Interviewer: The target is 4-oxalocrotonate tautomerase from Chelatococcus: MPIIEVKYAAAQGRRVARSDIAKAASALAADVLGKSPAVTAVVVEEVAAQNWFCGGRALAESGLASFWLSIRITEGTNTRAEMGDFVAATFSAMGSLLGPVHEESYVHVMEARGFAYGYGGRTQDERETGRRAGATA

The starting design is an 83-residue minibinder: SEAEKVKEELREAPEAVARFLIDLNEKSKKDYEKMRKKIKKVLKKVRKEFGDDLDGLSNNERAQVRFLKVAARILKRRIKAMN

Predicted structure:
Amino acid sequence: MPIIEVKYAAAQGRRVARSDIAKAASALAADVLGKSPAVTAVVVEEVAAQNWFCGGRALAESGLASFWLSIRITEGTNTRAEMGDFVAATFSAMGSLLGPVHEESYVHVMEARGFAYGYGGRTQDERETGRRAGATA
Amino acid sequence: SEAEKVKEELREAPEAVARFLIDLNEKSKKDYEKMRKKIKKVLKKVRKEFGDDLDGLSNNERAQVRFLKVAARILKRRIKAMN
């Protein structure tokens, strides 16, 4: 059950609703990585273009957009091909929403170990074990 | 040139697709079919002009092609699920 973080600066003159970014991210996680939207969290943070540097140059100077999208998924639940498709599709989708993007815009698919990752106070391993619970100790 | 005309179509399609994804669950089967057909037309022109290796496309343009391929796959899967 992924958590997605998006930091972004839109291209000069481009207006983007944060909810549109969240909807696009959730759609890609669902349709590319098979993650349920009902248990997908998305945090979106706009960063001022003068505070974002690519190659030592502020985005405010170039007028380009950039973004850093991180998604945390449980280890072993997606293939390398699915993760590669997600990286590529997210880059293009974000560029289309934010305007022309600097190539130094990042998508990071982070695999988390199921014994050290969870939501609602339970690890993913505990949730998997709990689904099989009904057996004696 | 034909190459530049195809590149222009390639640059335009991803924005339409990204906007489509925002409201994907609110689209009809016919909407999915129409968008997928549009994507496949663009991909066919790109393949004809630049080959399977996409010679002559920038890194950004190659990423756009991959996005369009992924989007077409998403739409194909959703169309099948509605049959």
């Amino acid at each position: 059950m992924p958590i997605i973080e998006v930091k972004y600066a839109a291209a000069q003159g481009r207006r983007v609703a944060r909810s549109d970014i969240a909807k696009a991210a959730s759609a890609l996680a669902a349709d590319v990585l098979g993650k349920s939207p009902a248990v997908t969290a998305v945090v979106v943070e706009e960063v001022a273009a003068q505070n974002w540097f690519c190659g030592g140059r502020a985005l405010a100077e170039s007028g380009l957009a950039s973004f850093w999208l991180s998604i945390r998924i449980t280890e072993g639940t997606n293939t390398r091909a699915e993760m590669g498709d997600f990286v590529a599709a997210t880059f293009s989708a974000m560029g289309s929403l934010l305007g022309p993007v600097h190539e130094e815009s990042y998508v990071h698919v982070m695999e988390a170990r199921g014994f050290a990752y969870g939501y609602g106070g339970r690890t993913q391993d505990e949730r998997e074990t709990g689904r099989r619970a009904g057996a004696t100790a | 040139s034909e190459a530049e005309k195809v590149k222009e179509e390639l640059r335009e399609a991803p924005e339409a697709v990204a906007r489509f994804l925002i409201d994907l669950n609110e689209k009809s089967k016919k909407d999915y079919e129409k968008m997928r057909k549009k994507i496949k037309k663009v991909l066919k022109k790109v393949r004809k002009e630049f080959g399977d290796d996409l010679d002559g496309l920038s890194n950004n343009e190659r990423a756009q092609v991959r996005f369009l391929k992924v989007a077409a796959r998403i739409l194909k899967r959703r169309i099948k699920a509605m049959n």

Where do they meet?

Designer: At a mostly helical site on the target. Binder helix 1 lies against target D20, K23, L28, A93, S96 and L97. Binder helix 3 covers target A88, A89 and S92, and its arginines reach target D31 and D85. All structures and binding effects here are computed predictions, not measurements.

Interviewer: Each mutant is compared with the template, the best binder so far. What does V to A at position 70 do?

Designer: It is predicted to weaken binding greatly. Binder V70, on helix 3, rests against target D85 and A89, while the mutant has no reliable bound position. Losing two methyl groups probably leaves a gap.

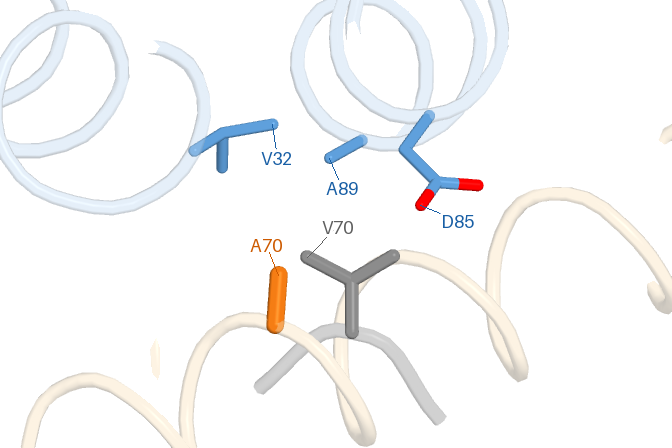
V to A at binder position 70, with the old side chain gray, the new one orange and target V32, D85 and A89 blue. Throughout, dashed lines are the polar contacts of just the one model drawn; a bond that most other predictions lack is treated as absent in the text.

Interviewer: And A to Q at position 81?

Designer: It ranks about the same, so the template stays. Neither side chain at this helix 3 position keeps steady contact with the target.

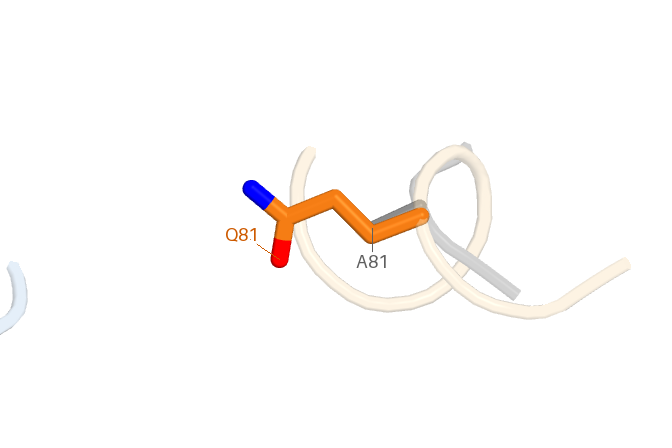
A to Q at binder position 81, with no target residue close enough to draw.

Interviewer: What about V to K at position 70?

Designer: The modelled interaction gets far weaker. Valine's fit against target D85 and A89 gives way to an uncertain placement. Lysine could in principle pair with the aspartate, but this spot seems to need compact, nonpolar bulk.

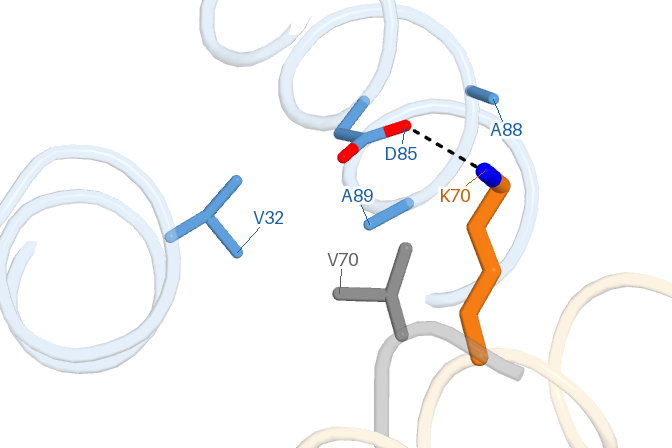
V to K at binder position 70, beside target V32, D85, A88 and A89.

Interviewer: How does F to L at position 67 fare?

Designer: It ranks far worse. Binder F67, on helix 3, lays its ring over target A89, S92 and A93, and leucine yields no dependable complex. Its branched shape may suit that surface poorly.

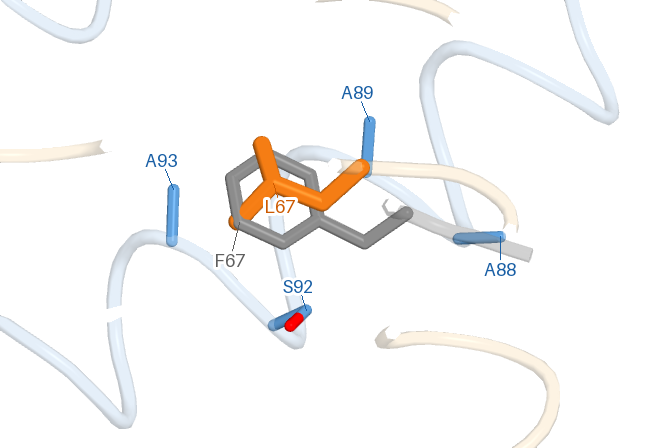
F to L at binder position 67, beside target A88, A89, S92 and A93.

Interviewer: And E to K at position 33?

Designer: Predicted binding is essentially unchanged, and the mutation is not kept. This helix 2 position has no lasting target contact with either charge.

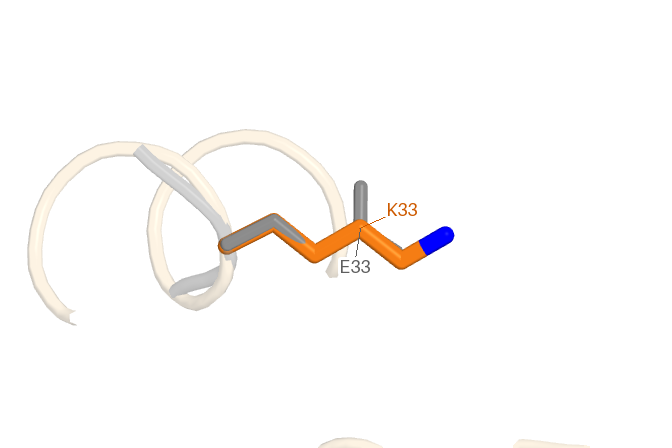
E to K at binder position 33, with no target residue near enough to show.

Interviewer: What happens with R to H at position 66?

Designer: It is predicted to strengthen binding and becomes the template. On helix 3, arginine forms a salt bridge with target D85 and a hydrogen bond to the backbone of target G84. Histidine instead hydrogen-bonds to D85 and still leans on target A88. Elsewhere, binder D23 gains a salt bridge to target K23, while binder A18 and L21 lose contact with target L97 and L28. A shorter, less flexible side chain may engage the aspartate at less cost.

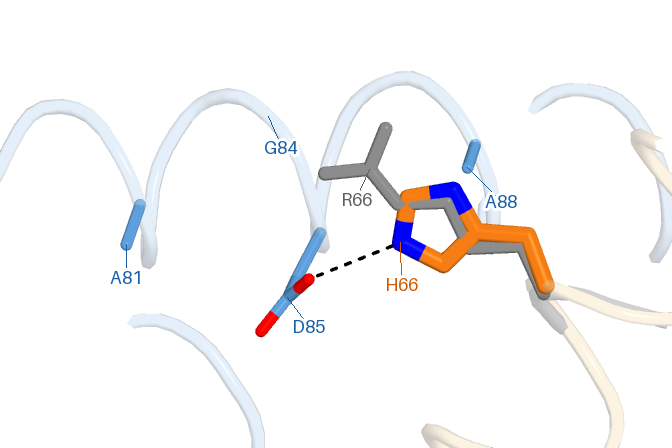
R to H at binder position 66, beside target G84, D85 and A88.

Interviewer: What about F to Q at position 67?

Designer: It is about level by the score, so phenylalanine stays. Glutamine gives up target A89 and A93 but touches and hydrogen-bonds to target S92. The binder shifts: its P14 and E15 trade their earlier contacts with target S96 for a new hydrogen bond from E15, and its L21 and I22 reach target D31 and L28. The gains may offset the losses.

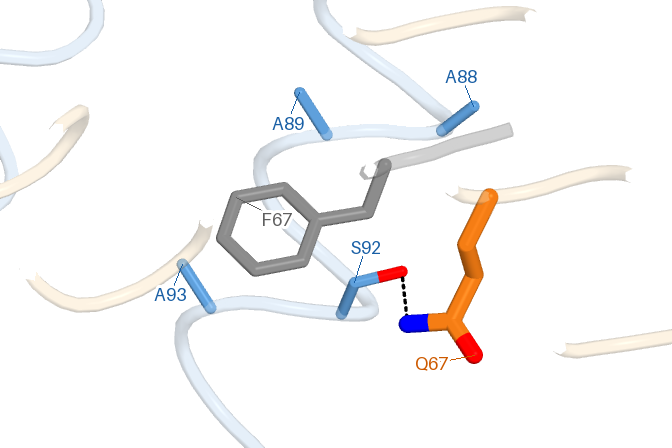
F to Q at binder position 67, beside target A88, A89, S92 and A93.

Interviewer: And F to Y at position 67?

Designer: That mutant is predicted to bind far worse. Tyrosine keeps target A89 and S92 but loses A93, and the binder moves. Binder I74 meets target V32 and binder R19 leaves the like-charged target R14, but binder P14 and E15 lose their backbone hydrogen bonds to target S96. The added hydroxyl may be hard to accommodate.

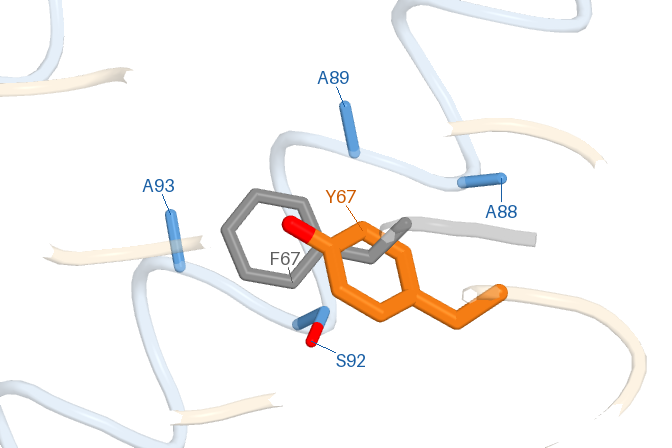
F to Y at binder position 67, beside target A88, A89, S92 and A93.

Interviewer: What does E to S at position 15 do?

Designer: The modelled interaction gets weaker. Binder E15, on helix 1, sits against target S96 and makes a backbone hydrogen bond to it. Serine only grazes that residue, probably because it is too short.

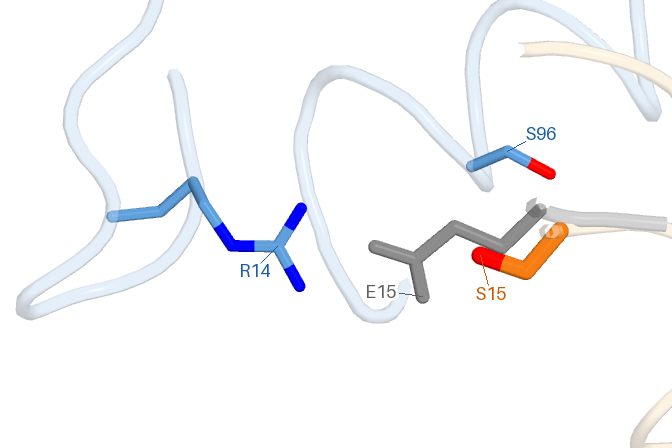
E to S at binder position 15, beside target R14 and S96.

Interviewer: And A to K at position 63?

Designer: It ranks worse. On helix 3, alanine's backbone hydrogen bond to target S92 is replaced by contact with target F91 and a salt bridge to target E103. Binder E15 also loses its backbone bond to target S96. The new charge pair apparently does not cover those losses.

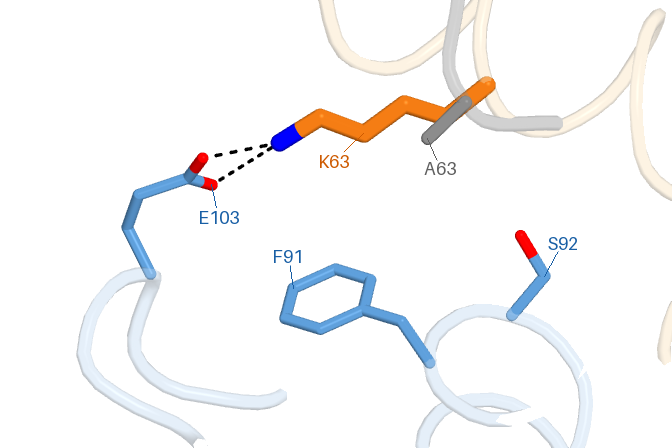
A to K at binder position 63, beside target F91, S92 and E103.

Interviewer: How about R to Y at position 77?

Designer: It is far inferior by the score. Binder R77, on helix 3, hydrogen-bonds to the backbone of target D31, whereas tyrosine finds no steady partner. The bridge from binder D23 to target K23 also goes. A rigid ring probably cannot match arginine's flexible reach.

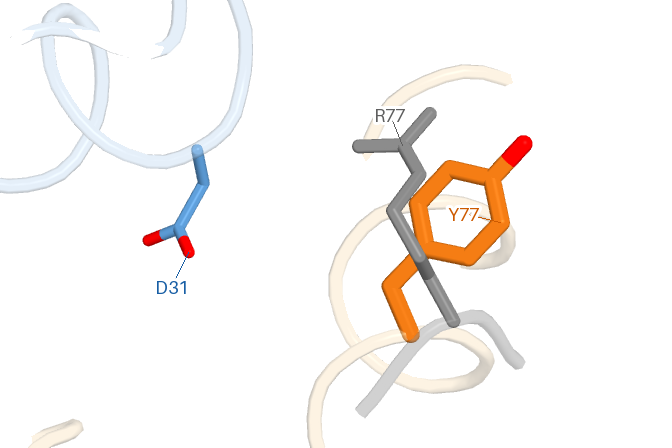
R to Y at binder position 77, beside target D31.

Interviewer: What does F to L at position 67 do now that the template carries H66?

Designer: It is again predicted to weaken binding sharply. With the ring gone from target A89, S92 and A93, no convincing bound arrangement emerges.

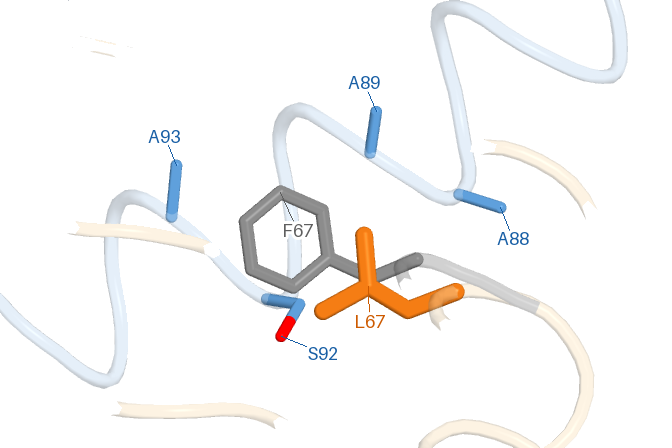
F to L at binder position 67, near target A88, A89, S92 and A93.

Interviewer: And A to M at position 63?

Designer: It ranks far worse. Methionine keeps the backbone hydrogen bond to target S92 and adds contact with target F91, so the contacts don't explain the drop. Taken with lysine, it suggests that long side chains fit poorly here.

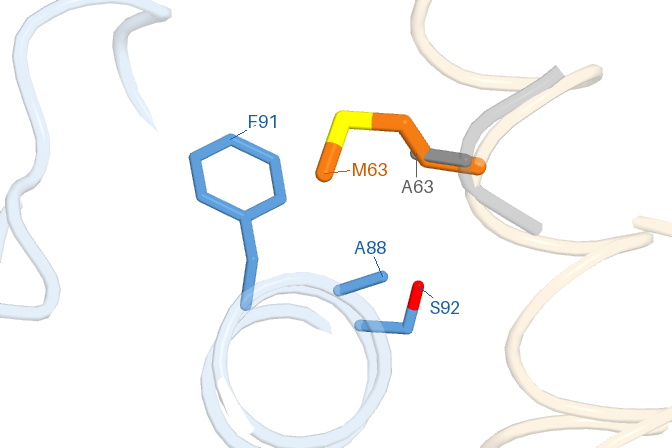
A to M at binder position 63, beside target A88, F91 and S92.

Interviewer: What about P to A at position 14?

Designer: This mutant is predicted to bind far better and becomes the template. Proline, on helix 1, makes a backbone hydrogen bond to target S96, while alanine only brushes target S92 and S96. Binder A18 and L21 regain target L97 and L28, and binder N59 meets target E103. The backbone bonds from binder E15 and A63 disappear, as does binder D23's salt bridge. Removing proline's constraint may let helix 1 settle better against the target's leucines.

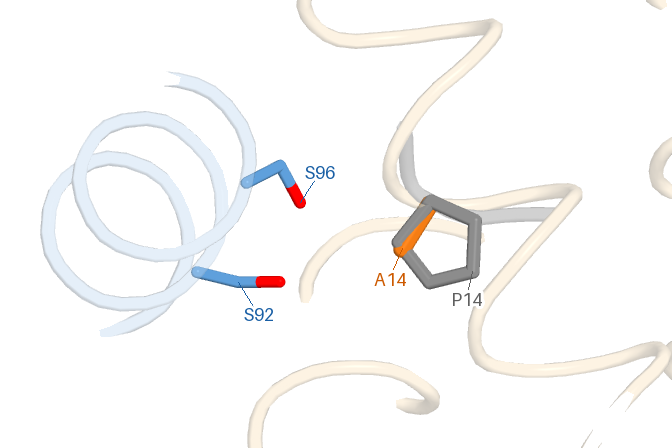
P to A at binder position 14, beside target S92 and S96.

Interviewer: On that template, how does F to Y at position 67 fare?

Designer: The modelled interaction again gets much weaker. Tyrosine covers target A89, S92 and A93 as phenylalanine does, and binder A14 gains a backbone hydrogen bond to target S96, but binder A18 loses target L97. The hydroxyl may disturb the seating of the neighbouring helix.

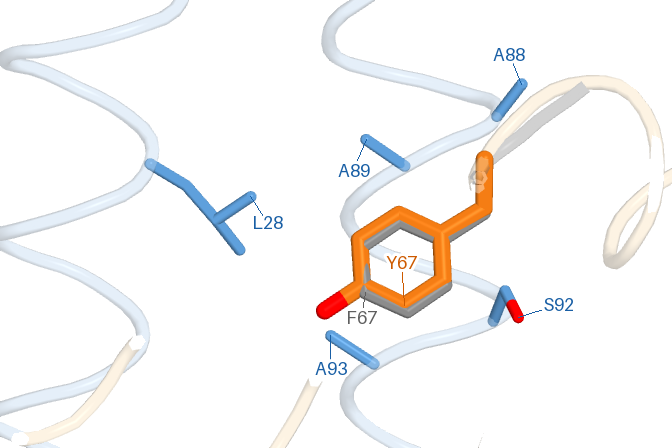
F to Y at binder position 67, beside target L28, A89, S92 and A93.

Interviewer: And N to T at position 60?

Designer: It is superior by the score and is carried forward. Asparagine, on helix 3, rests on target F91, while threonine only skims target F91 and E103. Binder N59 also loses its hydrogen bond and packing with target E103. These contacts don't account for the gain.

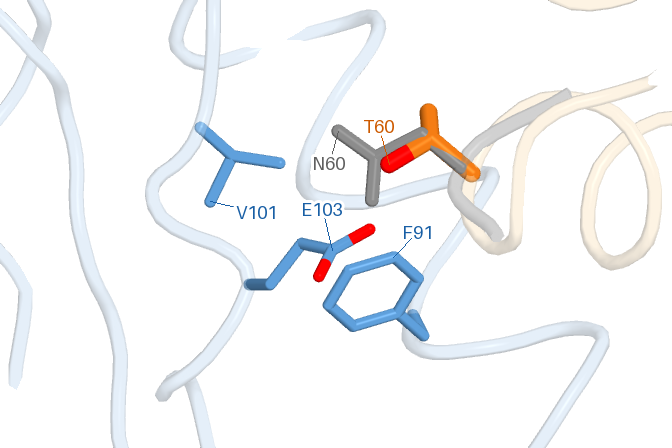
N to T at binder position 60, beside target F91, V101 and E103.

Interviewer: What does F to S at position 67 do?

Designer: It ranks about the same, and the template keeps phenylalanine. Of target A89, S92 and A93, serine retains only A89, while binder R19 gains contact with target L97. That may compensate, and it appears the ring is not indispensable.

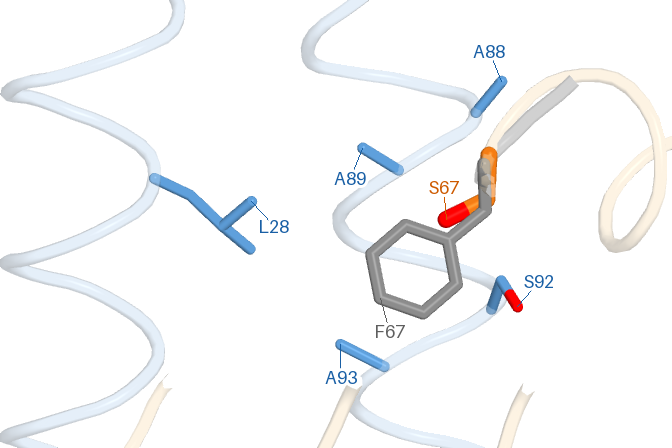
F to S at binder position 67, beside target L28, A89, S92 and A93.

Interviewer: And F to R at position 67?

Designer: It is predicted to bind far worse. The ring's contacts with target A89, S92 and A93 give way to no trustworthy placement. A long, charged group probably suits this uncharged patch poorly.

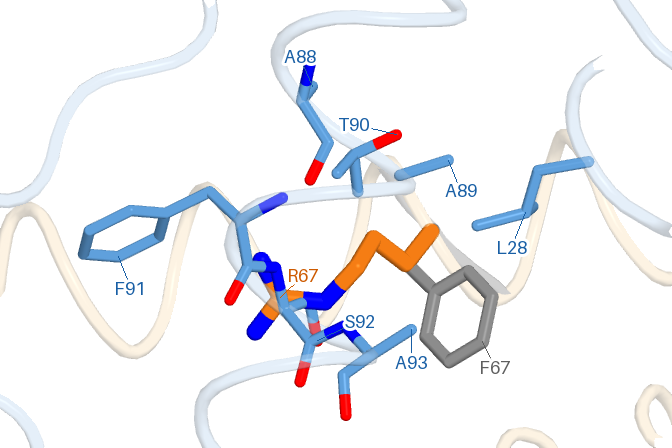
F to R at binder position 67, laid onto the template's pose, beside target L28, A89, S92 and A93.

Interviewer: Which design ranks best overall?

Designer: The one combining P to A at position 14, N to T at position 60 and R to H at position 66. It ranks far better than the start, and its interface is predicted with confidence.

Its sequence is: SEAEKVKEELREAAEAVARFLIDLNEKSKKDYEKMRKKIKKVLKKVRKEFGDDLDGLSNTERAQVHFLKVAARILKRRIKAMN

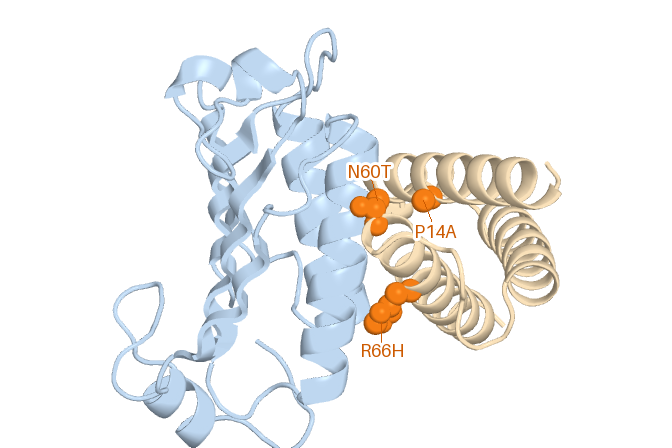
The final complex, with the target pale blue, the binder pale orange and the changed binder side chains A14, T60 and H66 as orange spheres.

Interviewer: What does this target want from a binder?

Designer: The predictions favor close nonpolar packing bordered by polar partners for the target's aspartates. On binder helix 3, that means valine at 70 over alanine or lysine, histidine at 66 for target D85, and arginine at 77 over tyrosine for the backbone of target D31. Binder R73 and R78 form salt bridges to those aspartates and binder I74 lies against D31, though these positions are untested.

On binder helix 1, they favor alanine over proline at 14, and glutamate over serine at 15, against target S96. Binder A18, L21 and I22, also untested, supply nonpolar contact. Near target F91, they favor threonine at binder position 60 and a small alanine at 63, avoiding lysine and methionine even though both add contacts.

Binder position 67 follows no simple rule of size or polarity. The predictions support phenylalanine, tolerate glutamine or serine on the templates where they appear, and strongly disfavor leucine, tyrosine and arginine.